Biochemist: A methionine on a loop marks this site on our target, a GRAM domain-containing protein from Salinicoccus. Facing it is an 89-residue minibinder.

The target sequence is MKEEALRSGNGNLFKNGVATSGKLHLTSKYIYHFPHAMNLNNKKSKIALEEVEHVNLISHHIMKVLPVPNGLELVLRSGESMRFVVNGRKRWKRDIEQALRNARQHIT

The starting binder is MNFDKLSDEQVSDILNKVYKKLGITKEEFEEAKKVYVELYEAYEDNDGNEEKLLPKNPKQARDLAIIALVFGELKKMAVELLKEIEKAQ

Computed backbone of the complex, before any changes:
Amino acid sequence: MKEEALRSGNGNLFKNGVATSGKLHLTSKYIYHFPHAMNLNNKKSKIALEEVEHVNLISHHIMKVLPVPNGLELVLRSGESMRFVVNGRKRWKRDIEQALRNARQHIT
Amino acid sequence: MNFDKLSDEQVSDILNKVYKKLGITKEEFEEAKKVYVELYEAYEDNDGNEEKLLPKNPKQARDLAIIALVFGELKKMAVELLKEIEKAQ
């Protein structure tokens, strides 16, 4: 089945203590993060939907005390966690979960 | 400023000092945080519409003021503690 574009939007990736601004893309097969300023330190990420175990809504804390409900977490089958700040995080979660269900139905 | 250098206990101790200084209870701050989270979720659900962050009644206005007061004081006290930690290194 051909890869189909499903959702795109701005998203900041938080990984290894580093925040990288960029574009988050959901397709029928992958989740991509393309940094706005790609270089040796800011490289794209490509996550196969089959590697995504859970999609969680998370909060980032200001000064360790104020939860800001702005985050989306991908928990991978490896145990790795990839965290994003996105607009419309509930719509992102819904669309990713639907893409996971669709991908699992085509992989039997 | 790296607040991650403060332990959970250090943050809790600072918060207790802030509560005492401002005359604001922990319960009032927890309630105010719930109001903030509710308004922020509406803001996020509406493509970053900043009008969703405005208080819609006097109680919300009070709760948002509590957030601002506690954060202003917490920032002052945490900055001073972080400076002392940096000097000790």

Structural biologist: That is the target's Met63, in a largely hydrophobic stretch from Ile62 to Pro69. The site also takes in its basic Arg89, Lys90 and Arg91. All structures and binding outcomes here are computed predictions, not assay measurements.

Biochemist: With the starting design as the baseline, is the V37M variant a stronger binder?

Structural biologist: No, it is predicted to be weaker. Val37, on the binder's second helix, rests against the target's Pro69, and with methionine there is no reliable bound arrangement. The longer side chain probably doesn't fit, so valine stays.

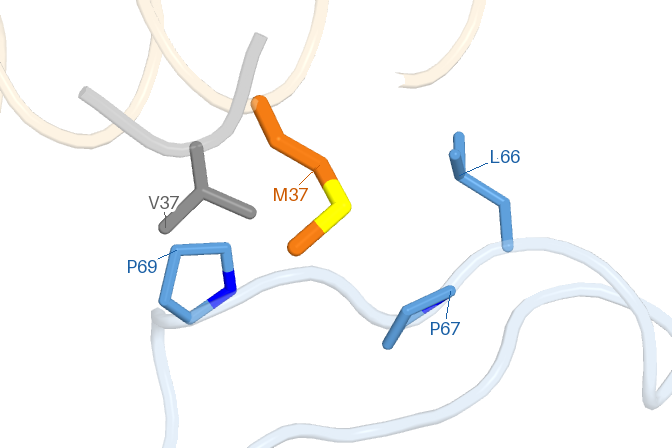
V37M near the target's Leu66, Pro67 and Pro69, with the old side chain gray, the new one orange and target residues blue. These views use one predicted model apiece and draw its polar contacts as dashes; the text follows the consensus of the predictions, so the two can differ.

Biochemist: If F71Y goes into the binder, is the complex more or less stable?

Structural biologist: Less stable, as modelled. Phe71, on the third helix, nestles among the target's Ile62, Met63, Val65 and Leu66. The tyrosine variant can't be placed with confidence, but I suspect its hydroxyl is costly to bury among such greasy neighbours.

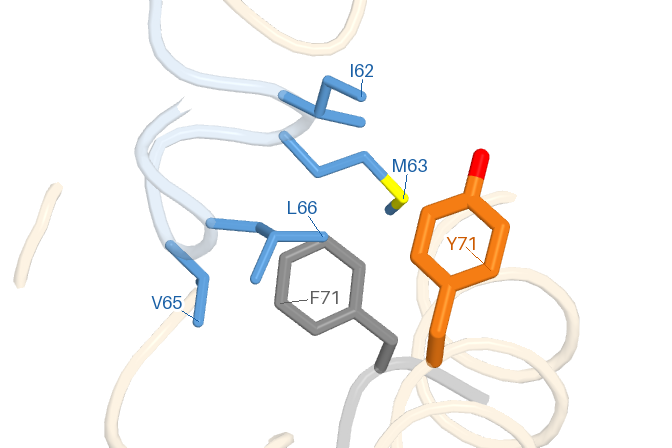
F71Y with the target's Ile62, Met63, Val65 and Leu66.

Biochemist: Does the D47R variant lose grip on the target?

Structural biologist: No, its predicted grip stays about the same. Asp47, in a binder loop, forms a salt bridge with the target's Arg91, whereas arginine lies against the target's Asn87. Either the bridge is worth little or the new contact compensates. The baseline keeps aspartate.

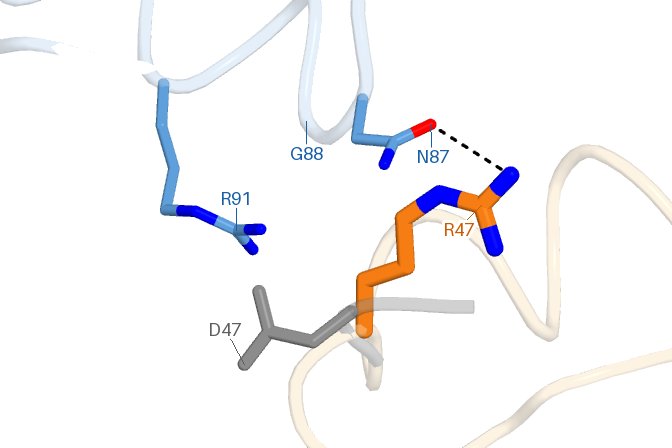
D47R with the target's Asn87, Gly88 and Arg91.

Biochemist: Does D45Y make a stronger binder than the baseline?

Structural biologist: No, a weaker one, by prediction. Asp45 on the second helix pairs with the target's Lys90, a salt bridge that tyrosine cannot make. The lost charge or the added bulk could be responsible; the variant's placement is too uncertain to say.

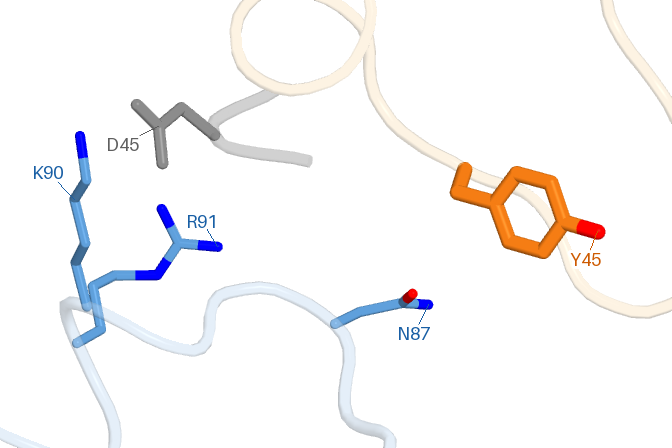
D45Y, laid onto the earlier design's pose, with the target's Asn87, Lys90 and Arg91.

Biochemist: What does Y40N do to the stability of the complex?

Structural biologist: It is expected to lower it. The binder's Tyr40 spreads from the second helix across the target's Val68, Pro69 and Asn70. No dependable pose emerges with asparagine, which is presumably too small and polar to replace that ring.

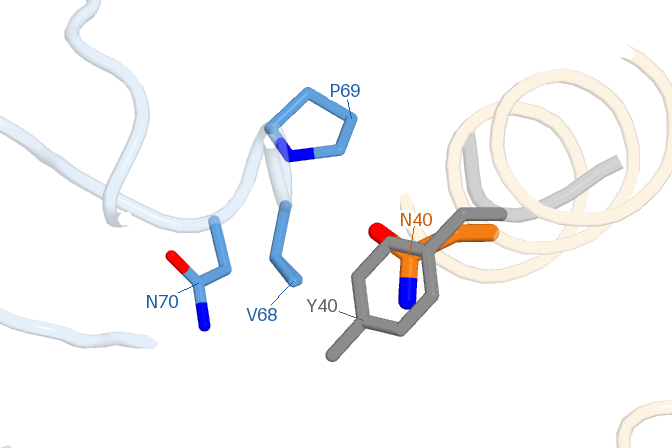
Y40N with the target's Val68, Pro69 and Asn70.

Biochemist: Does the binder lose grip with Y36F?

Structural biologist: No, its modelled grip tightens. Tyr36, on the second helix, contacts the target's Leu66; phenylalanine keeps that contact and also reaches the target's Val68. Shedding the hydroxyl likely lets the ring settle against these nonpolar side chains. Y36F joins the baseline.

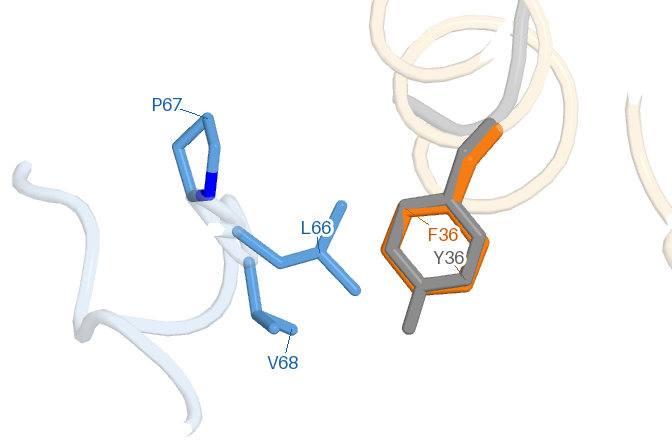
Y36F with the target's Leu66, Pro67 and Val68.

Biochemist: Is the F71N variant stronger than that new baseline?

Structural biologist: No, it is predicted to be far weaker. The ring that covers the target's Ile62, Met63, Val65 and Leu66 is gone, and the binder has no convincing pose. A short amide offers little hydrophobic surface, and like tyrosine it suggests that this patch disfavors polar groups.

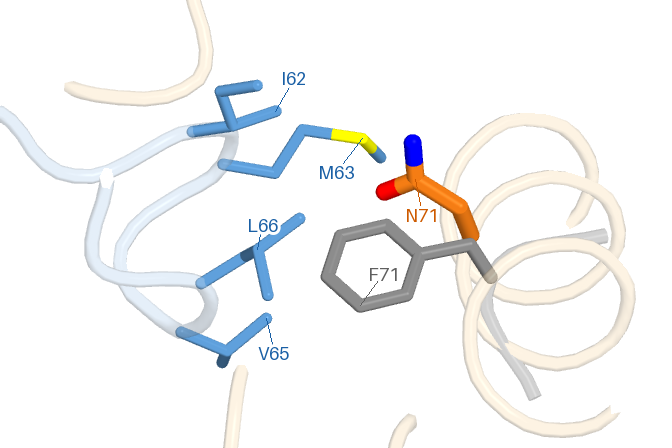
F71N with the target's Ile62, Met63, Val65 and Leu66.

Biochemist: And with F71M, is the complex more or less stable?

Structural biologist: More stable, according to the prediction. Methionine touches the same target residues as phenylalanine. Elsewhere, the binder's Val37 picks up the target's Pro67, while its Glu44 and Leu74 stop packing against the target's Asn87 and Met63, respectively. Those contacts don't clearly explain the gain, but a flexible, nonpolar chain may follow this surface better than a rigid ring. F71M is carried forward with Y36F.

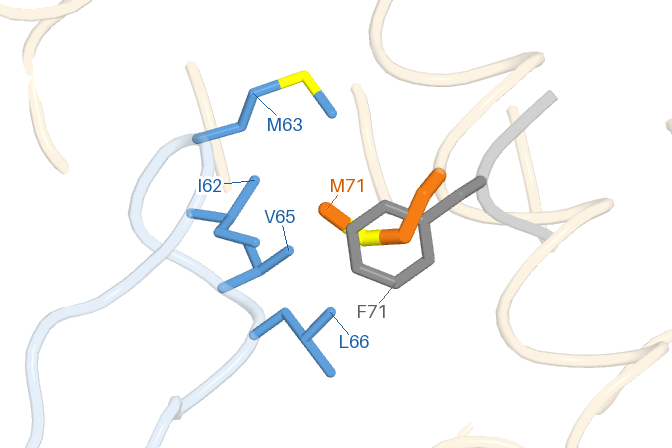
F71M with the target's Ile62, Met63, Val65 and Leu66.

Biochemist: On this background, does Y40N loosen the grip?

Structural biologist: Yes, the computed grip loosens. Asparagine still touches the target's Pro69 but gives up Val68 and Asn70. The binder's Leu74 regains the target's Met63, apparently without making up the difference. That supports the idea that the ring's breadth matters, and Tyr40 stays.

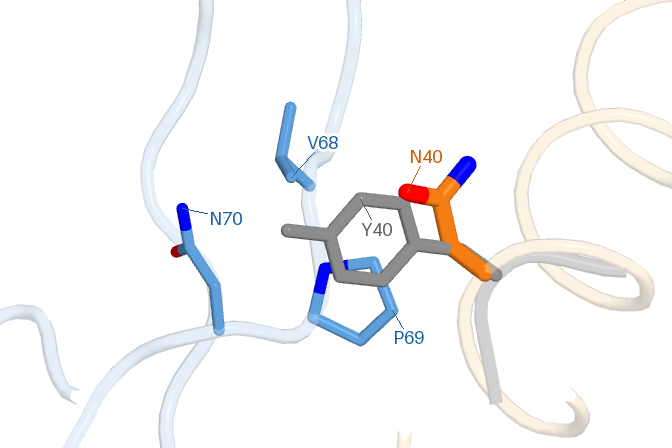
Y40N beside the target's Val68, Pro69 and Asn70.

Biochemist: Does the F29H variant bind more strongly than the baseline?

Structural biologist: No, predicted binding is about equivalent. Phe29 on the second helix leans on the target's Val65, which histidine only grazes. The binder's Lys33 also loses its hydrogen bond to that valine's backbone, and Val37 loses the target's Pro67. The binder's Leu15 comes into contact with Val65, perhaps offsetting the losses. The baseline is unchanged.

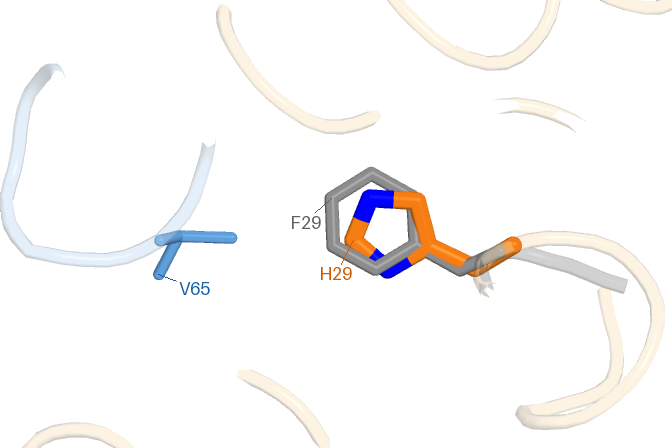
F29H with the target's Val65.

Biochemist: If K75T goes in, does the complex gain or lose stability?

Structural biologist: It is modelled as about equally stable. Lys75 on the third helix lies along the target's Met63. Threonine hardly reaches it, though the binder's Leu74 now does. The lysine's contact looks replaceable, but the substitution isn't kept.

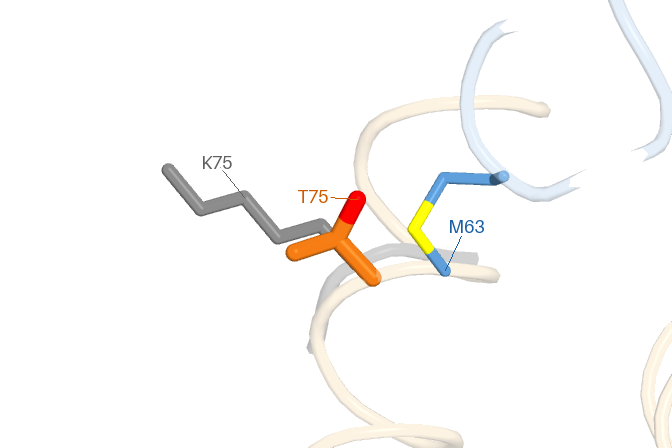
K75T with the target's Met63.

Biochemist: Does E44Q cost the binder any grip?

Structural biologist: No, the expected grip is much the same. In the baseline, Glu44 on the second helix hydrogen-bonds to the backbone of the target's Gly88. Glutamine bonds there and to the target's Val86 backbone, and the binder's Leu74 meets the target's Met63. Extra contacts bring no clear benefit here, so glutamate remains.

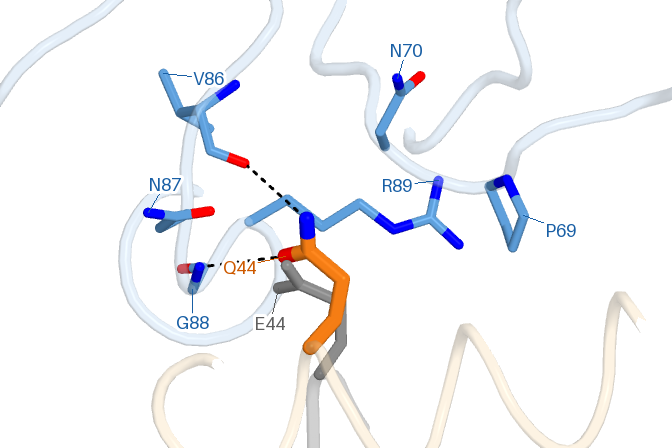
E44Q with the target's Val86, Asn87, Gly88 and Arg89.

Biochemist: Is the I67V variant a stronger binder?

Structural biologist: No, it is roughly equivalent in the prediction. Either side chain reaches from the third helix to the target's Leu66. With valine, the binder's Leu15 and Leu74 also touch the target's Val65 and Met63, respectively. A slightly smaller hydrophobic residue seems sufficient, though the baseline retains isoleucine.

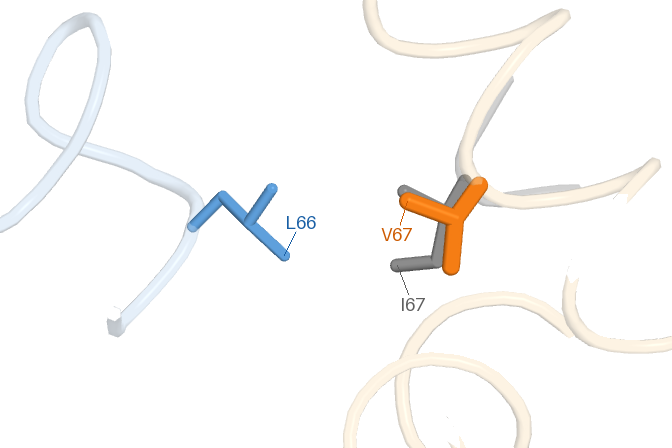
I67V with the target's Leu66.

Biochemist: Is the complex more or less stable with E44D?

Structural biologist: More stable, as computed. Like glutamate, aspartate hydrogen-bonds to the backbone of the target's Gly88, and it also engages the backbone of neighbouring Arg89. The charge is unchanged, so I infer that the shorter chain positions its carboxylate better, with less flexibility to lose. Since glutamine's added bond brings no gain, geometry seems to matter most. E44D enters the baseline.

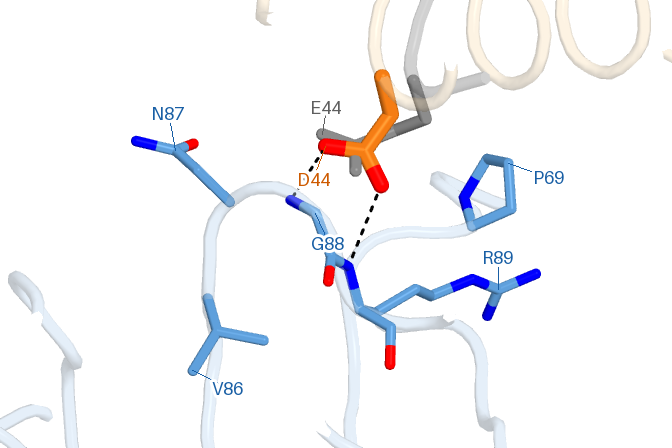
E44D with the target's Val86, Asn87, Gly88 and Arg89.

Biochemist: Does the S7E variant lose grip?

Structural biologist: No, its predicted hold is about the same. Ser7, in a loop before the binder's first helix, only brushes the target's Lys64, as does glutamate, which forms no salt bridge despite the opposite charge. The binder's Lys33 loses contact with the target's Pro67 at no evident cost. Serine stays.

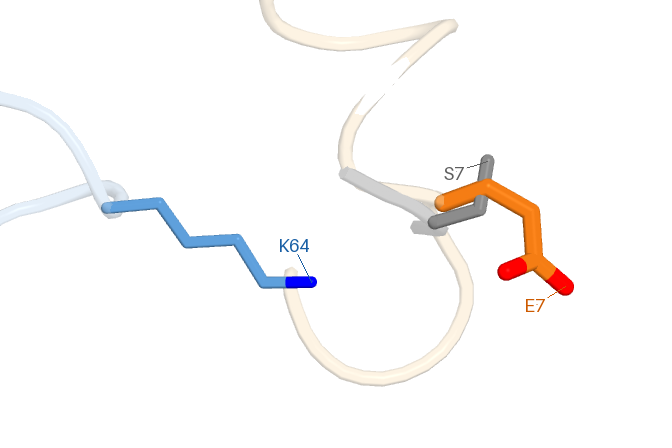
S7E with the target's Lys64.

Biochemist: Does D47N give stronger binding than the baseline?

Structural biologist: No, the two are predicted to be comparable. The salt bridge to the target's Arg91 disappears, and asparagine finds no lasting contact in its place. Together with D47R, this suggests the bridge contributes little. The substitution is not carried forward.

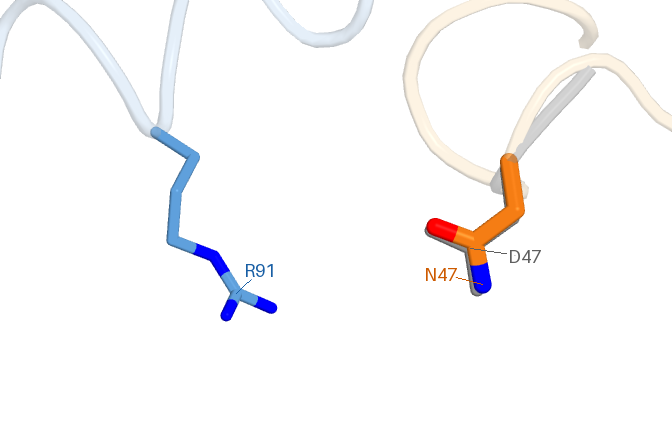
D47N with the target's Arg91.

Biochemist: Which design comes out best overall?

Structural biologist: The one carrying Y36F+E44D+F71M. It is predicted to bind far better than the starting design, with a confidently modelled interface.

Its sequence is MNFDKLSDEQVSDILNKVYKKLGITKEEFEEAKKVFVELYEAYDDNDGNEEKLLPKNPKQARDLAIIALVMGELKKMAVELLKEIEKAQ

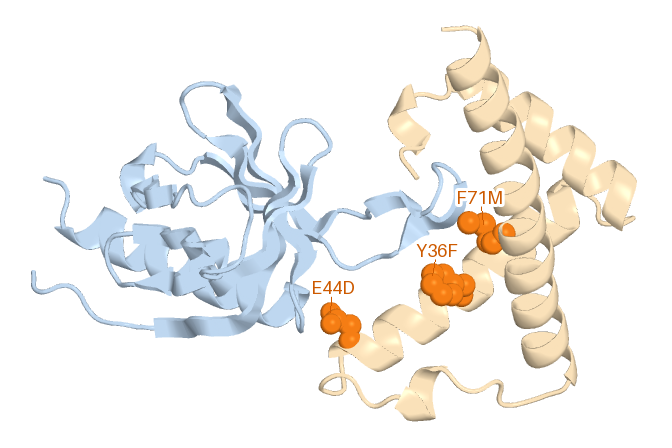
The whole final complex, with the target pale blue, the binder pale orange and the Y36F+E44D+F71M side chains as orange spheres.

Biochemist: So what does this target want from a binder?

Structural biologist: The predictions favor well-fitted hydrophobic cover for the target's stretch from Ile62 to Pro69. On the binder, that means flexible, nonpolar methionine at 71, a ring without a hydroxyl at 36, compact valine at 37 and a broad aromatic side chain at 40. Toward the target's basic segment, they favor short acids: Asp44 for the backbone of Gly88 and Arg89, and Asp45 for Lys90. The binder's Asp8 and Glu41 also form salt bridges, with the target's Lys64 and Arg89, though no variant tests them.

Binder positions 7, 29, 47, 67 and 75 tolerate the substitutions tried. What the predictions disfavor is a longer chain like methionine at 37, a small amide at 40, tyrosine in place of the acid at 45 and, above all, a polar side chain at 71, especially a small one.